Tuning a nanobody against a thiol peroxidase

The target is a thiol peroxidase from Cytophagales, a member of an enzyme family that reduces peroxides. The site spans a late strand of the chain, the loop and helix that follow it, and nearby parts of the N-terminal region.

Target sequence: MATSKLDGQEIQLAGKIPEIGGEAPKFTIVKSDLTEMKLSDLAGNVIVIMSIPSLETGVCSKEIRTFNEKLSGMNGVKGLMVSKDLPFAMHRFCEVEGIENVIPGSDFRYGEFGRQYGMGILDGAFKGLLARAVFIVDKNMQLRYLELVDDIAHEPDYSMALDVVNKLLKD

Starting nanobody: QVQLQESGGGLVQPGGSLRLSCAASGSSDERDQMGWYRQAPGKQRELVAAILNQNHYVYADSVKGRFTISRDNAKNTVYLQMNSLKPEDTAVYYCTAYQPSQLGWYWGQGTQVTVSS

Computed backbone of the complex, before any changes:
Amino acid sequence: MATSKLDGQEIQLAGKIPEIGGEAPKFTIVKSDLTEMKLSDLAGNVIVIMSIPSLETGVCSKEIRTFNEKLSGMNGVKGLMVSKDLPFAMHRFCEVEGIENVIPGSDFRYGEFGRQYGMGILDGAFKGLLARAVFIVDKNMQLRYLELVDDIAHEPDYSMALDVVNKLLKD
Amino acid sequence: QVQLQESGGGLVQPGGSLRLSCAASGSSDERDQMGWYRQAPGKQRELVAAILNQNHYVYADSVKGRFTISRDNAKNTVYLQMNSLKPEDTAVYYCTAYQPSQLGWYWGQGTQVTVSS
Repeated sequence: MATSKLDGQEIQLAGKIPEIGGEAPKFTIVKSDLTEMKLSDLAGNVIVIMSIPSLETGVCSKEIRTFNEKLSGMNGVKGLMVSKDLPFAMHRFCEVEGIENVIPGSDFRYGEFGRQYGMGILDGAFKGLLARAVFIVDKNMQLRYLELVDDIAHEPDYSMALDVVNKLLKD
Repeated sequence: QVQLQESGGGLVQPGGSLRLSCAASGSSDERDQMGWYRQAPGKQRELVAAILNQNHYVYADSVKGRFTISRDNAKNTVYLQMNSLKPEDTAVYYCTAYQPSQLGWYWGQGTQVTVSS
């Protein structure tokens, strides 16, 4: 079990934090068009998975826009954002914000991502939402990077994540 | 490149305590994932404890409540406080680091811990 913070207050996380070097845990999410997608559907790409509490917070929207821009034009890379927001909210957000390079994925139906990646928040004001983290999966479905952001209100380390993506693309 | 140097191993009676230290030299970073693995004779290496980043700790079930991992960033040193030691804790303990910037794992040479009457 792991912990994080929300505005300086410690919060408990549920589920299993995966190990670097192991196979990325499987999950199915619901896309903004209500179709389902498995993580394995993205195999063969370097996959950047953004765990976020909700699209409706300023940090989440900035993170998504930043990765949407940074991943633009990169061949062999897929961005996936995961939250508990319903697909309808994800659809509206992506249309309004012009998000085309990051796939919106809702964990509302099965909850598999939260359990398998240890992102479920157990207490505090965000109980039931997902913590903020970045996971990077290589072309062979192995987990190669994990940043559990220290405080959910803070942005992830974009430069480190992109450095890892670039190194994995050269593999 | 990171070099890891363990210390603090030794012989201790059951119920005793030891504190392992791991000094990191070379290009280390607070974002590196640091931890301890152990290997008993005839067994596979197993994770004991790790600091994933900043405030995120992972422990093997067999050591929860008895072992505590900590990090002193000023000294680039990771510690493993081992309390209530049992004979089954006897192993070579290896300090490890994973550096995302290098996509690389680094291992120390190991330090022996023996728990015996």

Both chains are numbered sequentially, without an antibody numbering scheme. The structures are computed, as is every verdict on whether binding strengthens, weakens or holds; nothing is measured.

At the start, the nanobody's CDR1 reaches the target's D157 and M160, CDR2 lies near T3 and L148, and CDR3 covers I20, R144, Y145 and the helix. Every replacement is in the nanobody, and its contact partners belong to the target. Each mutant is compared with the reference, the best design so far, which changes only when a mutant outranks it.

The first mutant, Q102->W in CDR3, ranks worse. The glutamine only grazes the target's K167, and with tryptophan no reliable complex is predicted. So faint a contact does little to explain the loss, though the loop may tolerate a large indole poorly.

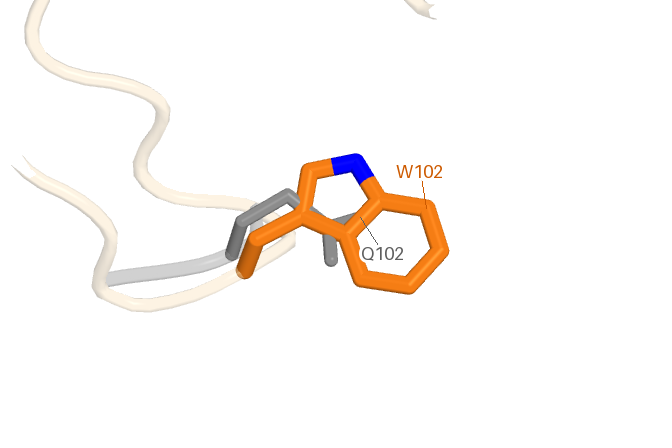
Q102->W, with no target residue near enough to draw; in the close-ups the old side chain is gray, the new one orange and target residues blue. Only one of the repeated predictions is pictured each time, with dashes for its possible hydrogen bonds; the text counts only contacts that most of the models share.

Y57->F in CDR2 ranks about the same. Tyrosine brushes the target's M1, while phenylalanine brushes M1, A2 and T3, and the nanobody's P100 gains contact with M160. The hydroxyl seems to contribute little.

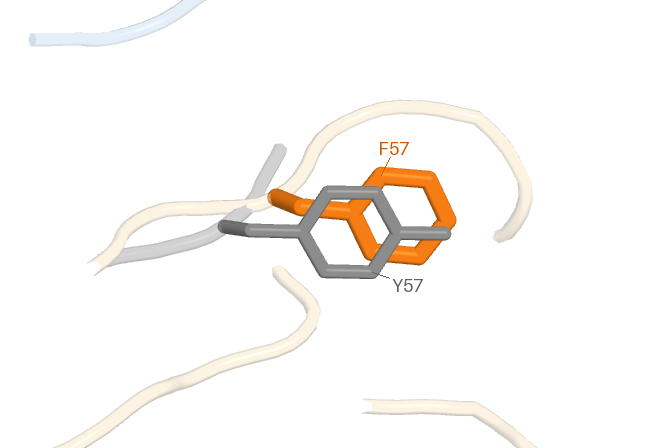
Y57->F, with no target residue close enough to appear.

With Y98->L in CDR3, the design ranks worse. Tyrosine rests against the target's I20 and hydrogen-bonds to the backbone of R144, whereas the leucine mutant cannot be placed with confidence. Leucine is hydrophobic too, but lacks the ring's reach and its hydroxyl.

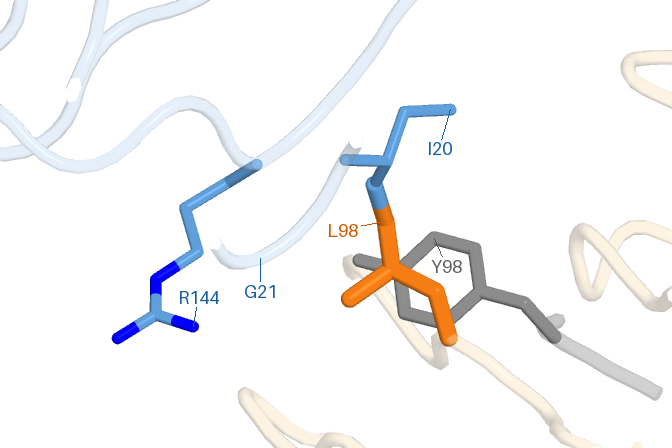
Y98->L beside target residues I20, G21 and R144.

L103->R, also in CDR3, ranks worse. Leucine lies against K167 and L168 on the target's helix; arginine leaves the binding mode uncertain. A positive charge is probably unwelcome beside a lysine and a leucine.

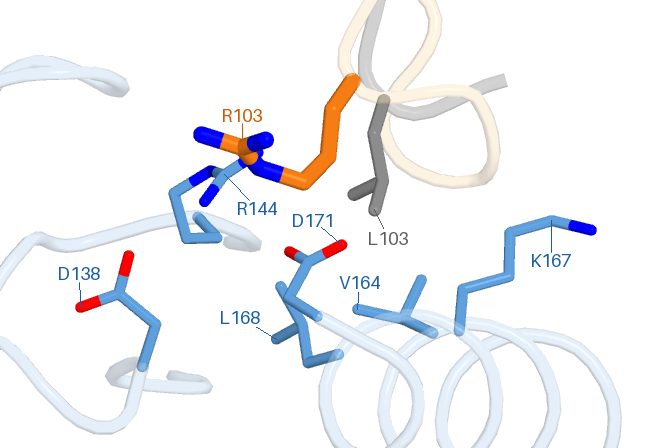
L103->R laid onto the reference pose, near target R144, V164, K167 and L168.

A worse ranking follows L52->S in CDR2. Leucine makes only glancing contact with the target's I17, yet serine yields no convincing pose. The contacts hardly account for this; the leucine may help support its own loop.

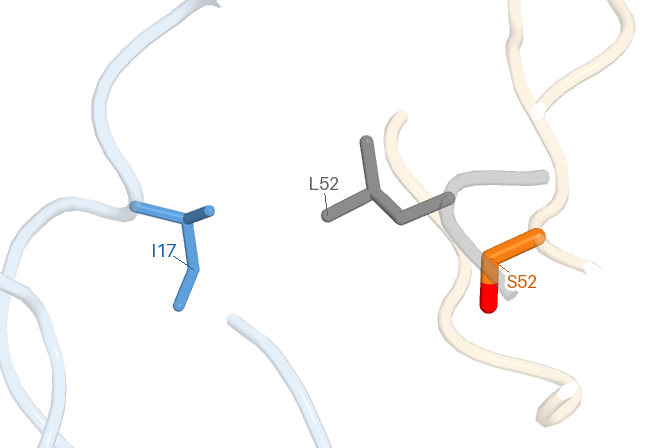
L52->S laid onto the reference pose, near target I17.

H56->G in CDR2 ranks better and becomes the reference. Histidine hydrogen-bonds to the backbones of the target's T3 and L148 and presses against S4 and L148, while glycine scarcely reaches T3 and L148. The gains come next door: the nanobody's Y57 and Y59 form backbone-to-backbone hydrogen bonds with T3 and M1 respectively, and V58 settles against I17. Removing the side chain apparently lets the two main chains pair, so even a well-connected residue can be an obstacle.

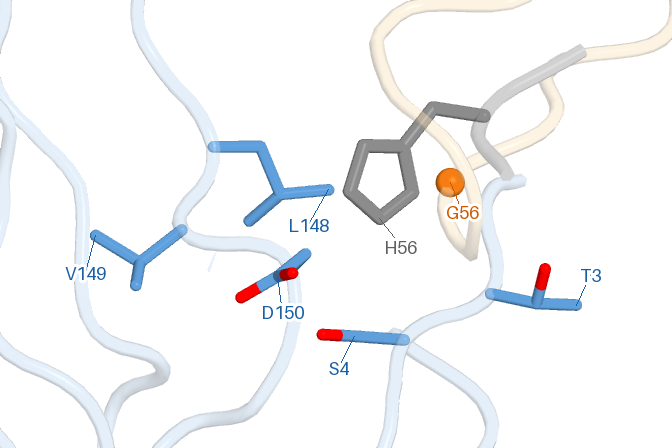
H56->G among target residues T3, S4, L148, V149 and D150.

Y57->F, made on this new reference, leaves the ranking essentially unchanged. Both residues form the same backbone hydrogen bond with the target's T3, a bond that needs no hydroxyl.

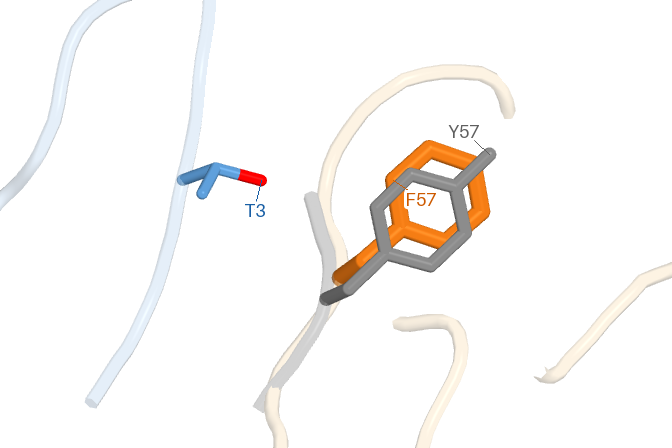
Y57->F next to target T3.

The mutant N55->L in CDR2 ranks worse. Asparagine touches the target's K5 and D150, and leucine keeps only D150. A polar amide plausibly suits these charged neighbors better than a hydrocarbon does.

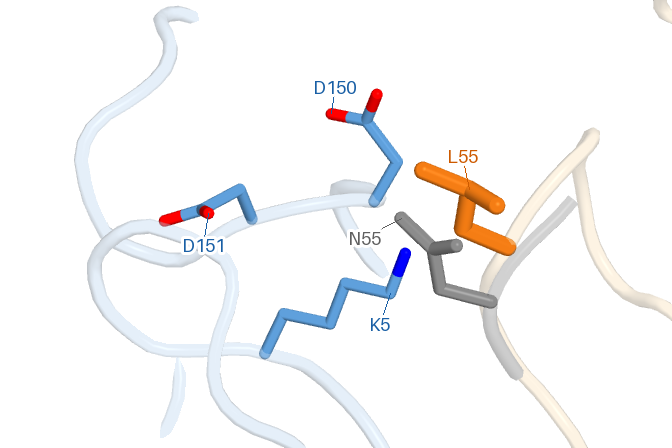
N55->L with target residues K5, D150 and D151.

N53->G in CDR2 ranks level with the reference. Asparagine hydrogen-bonds to the backbone of the target's L148 and leans on D150; glycine merely skims L146 and E147. The asparagine side chain thus appears to bring little net benefit.

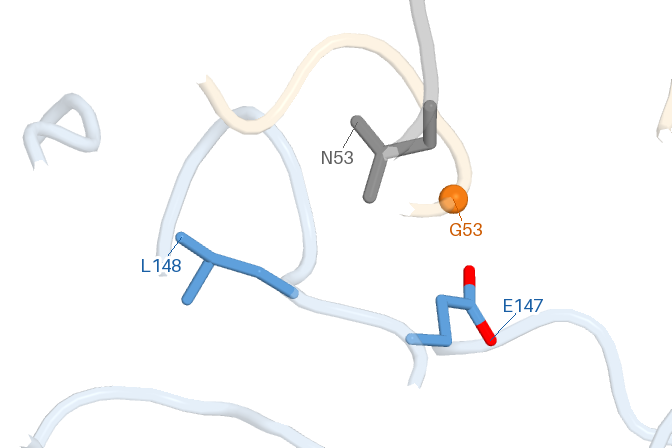
N53->G near target E147 and L148, with the old binder laid onto the new pose.

For R31->M in CDR1, the ranking is far worse. Arginine forms a salt bridge with the target's D157 and lies against M160, and no dependable pose emerges with methionine. Methionine offers a long, flexible chain but no charge, which points to the salt bridge as an anchor.

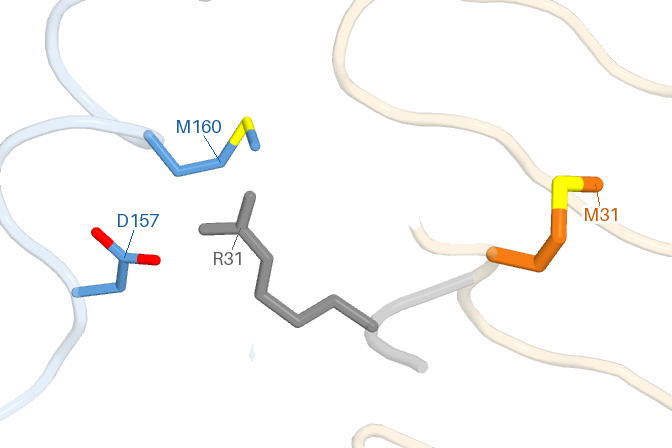
R31->M laid onto the reference pose, beside target D157 and M160.

N53->I ranks far better and is carried forward. In place of asparagine's contacts with the target's L148 and D150, isoleucine nestles against Y145, E147 and M160, and its backbone bonds to that of L148. Nearby, the nanobody's Q54 and G56 gain backbone-to-backbone bonds with D150 and L148 respectively, and Q54 touches D157. Since glycine makes no difference here, the gain probably comes from what isoleucine adds: a hydrophobic, beta-branched side chain that fills the patch and favors the extended shape needed for strand pairing.

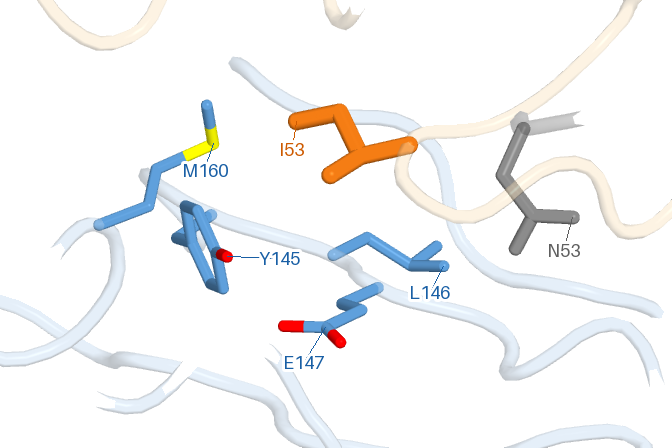
N53->I with target Y145, L146, E147 and M160, the old binder laid onto the new pose.

Q54->H in CDR2 ranks better, giving a new reference. Glutamine contacts the target's E147 and D157. Histidine keeps the backbone bond to D150, adds a hydrogen bond to E147, and fits against E147, V149 and P156. A ring that can both pack and donate a hydrogen bond seems to suit this mixed surface, even though the nanobody's I53 loses touch with M160.

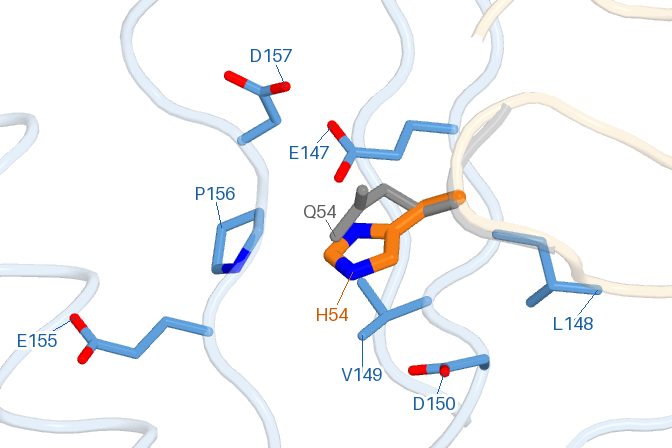
Q54->H among target residues E147, V149, D150, P156 and D157.

I53->Y ranks worse. Tyrosine retains isoleucine's contacts with the target's Y145, E147 and L148, reaches M160 and D157, and hydrogen-bonds to D157. The added contacts do not explain the decline. The ring may be too bulky, or may compete with the nanobody's R31 for D157.

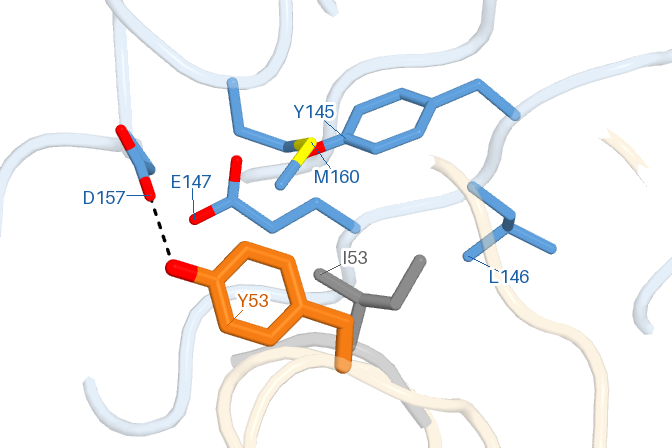
I53->Y with target residues Y145, E147, D157 and M160.

On the present reference, Y98->L ranks far worse. Tyrosine now lies against both I20 and R144 of the target and still bonds to the R144 backbone, while leucine again gives no trustworthy complex. The changes in CDR2 evidently do not make this residue dispensable.

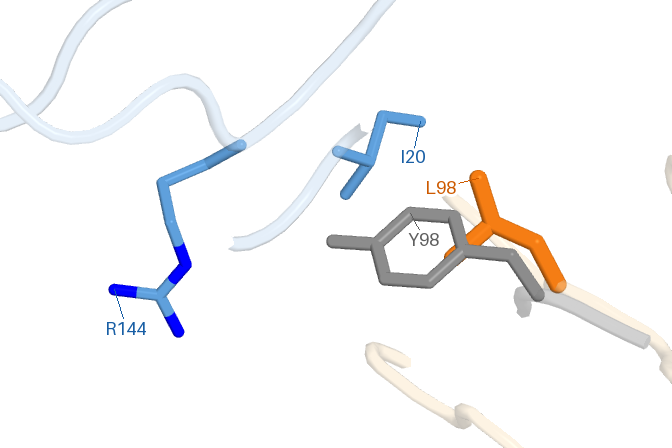
Y98->L laid onto the reference pose, beside target I20 and R144.

Shortening a CDR3 side chain with L103->V makes the design rank worse. Leucine touches the target's K167 and L168; valine keeps K167 and meets R144 but loses L168, and the nanobody's Y98 no longer packs against R144. Valine may be too short to reach the hydrophobic partner.

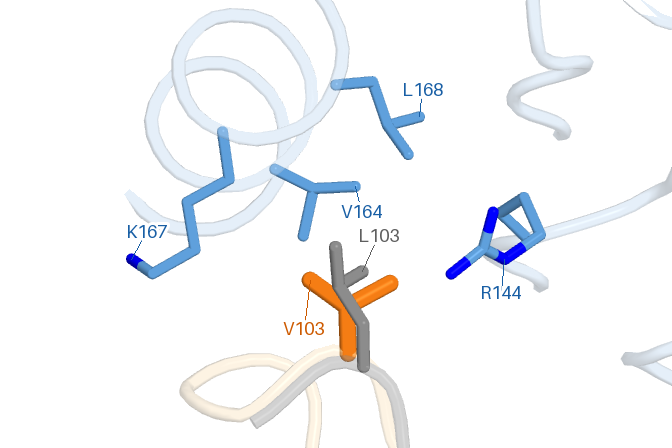
L103->V with target residues R144, V164, K167 and L168.

L103->F ranks worse as well. Phenylalanine keeps leucine's partners and adds the target's R144 and V164, while the nanobody's I53 regains M160. Broader contact alone would suggest otherwise, but together with arginine and valine, the result implies that leucine's size and shape matter as well as its hydrophobicity.

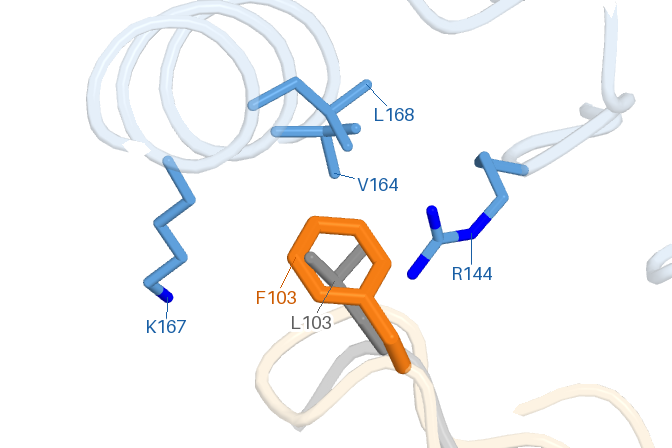
L103->F with target residues R144, V164, K167 and L168.

The mutant L52->F ranks far worse. Leucine now sits against the target's L148, and phenylalanine touches both L146 and L148, while the nanobody's Y57 gains packing with T3 and a hydrogen bond to E10. These gains leave the drop unexplained. With serine also ranking worse, the position may need a medium-sized hydrophobic residue to keep CDR2 seated.

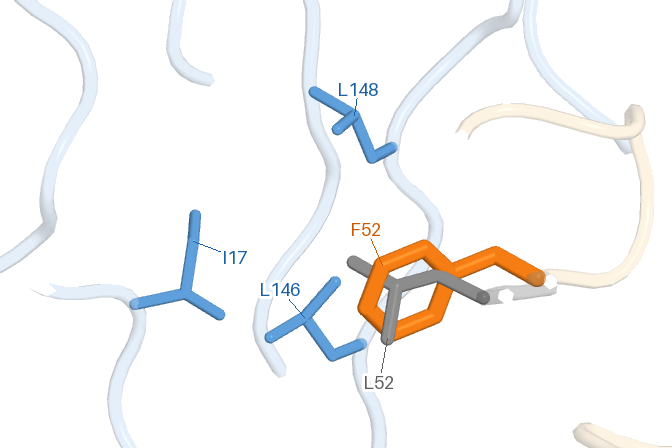
L52->F near target residues I17, L146 and L148.

The best design overall is H56->G + N53->I + Q54->H. It ranks far better than the start, and its interface is predicted with confidence.

Final nanobody: QVQLQESGGGLVQPGGSLRLSCAASGSSDERDQMGWYRQAPGKQRELVAAILIHNGYVYADSVKGRFTISRDNAKNTVYLQMNSLKPEDTAVYYCTAYQPSQLGWYWGQGTQVTVSS

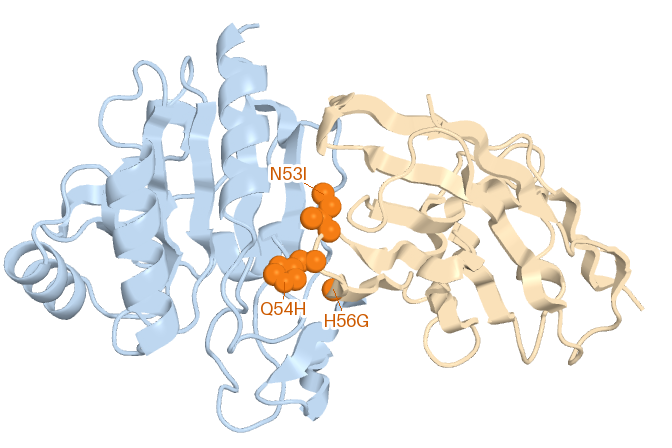
The final complex, with the target pale blue, the nanobody pale orange and side chains that differ from the start as orange spheres.

For this target, the predictions favor a binder that pairs main chain with main chain. The nanobody's positions 53, 54 and 56 bond to the backbones of the target's L148 and D150, while 57 and 59 bond to T3 and M1. Glycine at 56 appears to make room, compact hydrophobic isoleucine at 53 covers Y145 and E147, and histidine at 54 supplies a hydrogen bond to E147. Position 55 prefers asparagine to leucine, and 57 accepts tyrosine or phenylalanine.

Around this core, the predictions favor a positive charge at 31 facing the target's D157, tyrosine at 98 against I20 and R144, and leucines at 52 and 103 against L148 and the helix respectively. The nanobody's Y37, V58, K64, P100 and W105 also make contacts, but their preferences are untested. The changes to avoid are removing the charge at 31, swapping the tyrosine at 98 for leucine, shrinking either leucine, charging 103, and placing large aromatic rings at 52, 53, 102 or 103. Predicted binding here appears to depend more on close fit than on how much of the target a side chain can touch.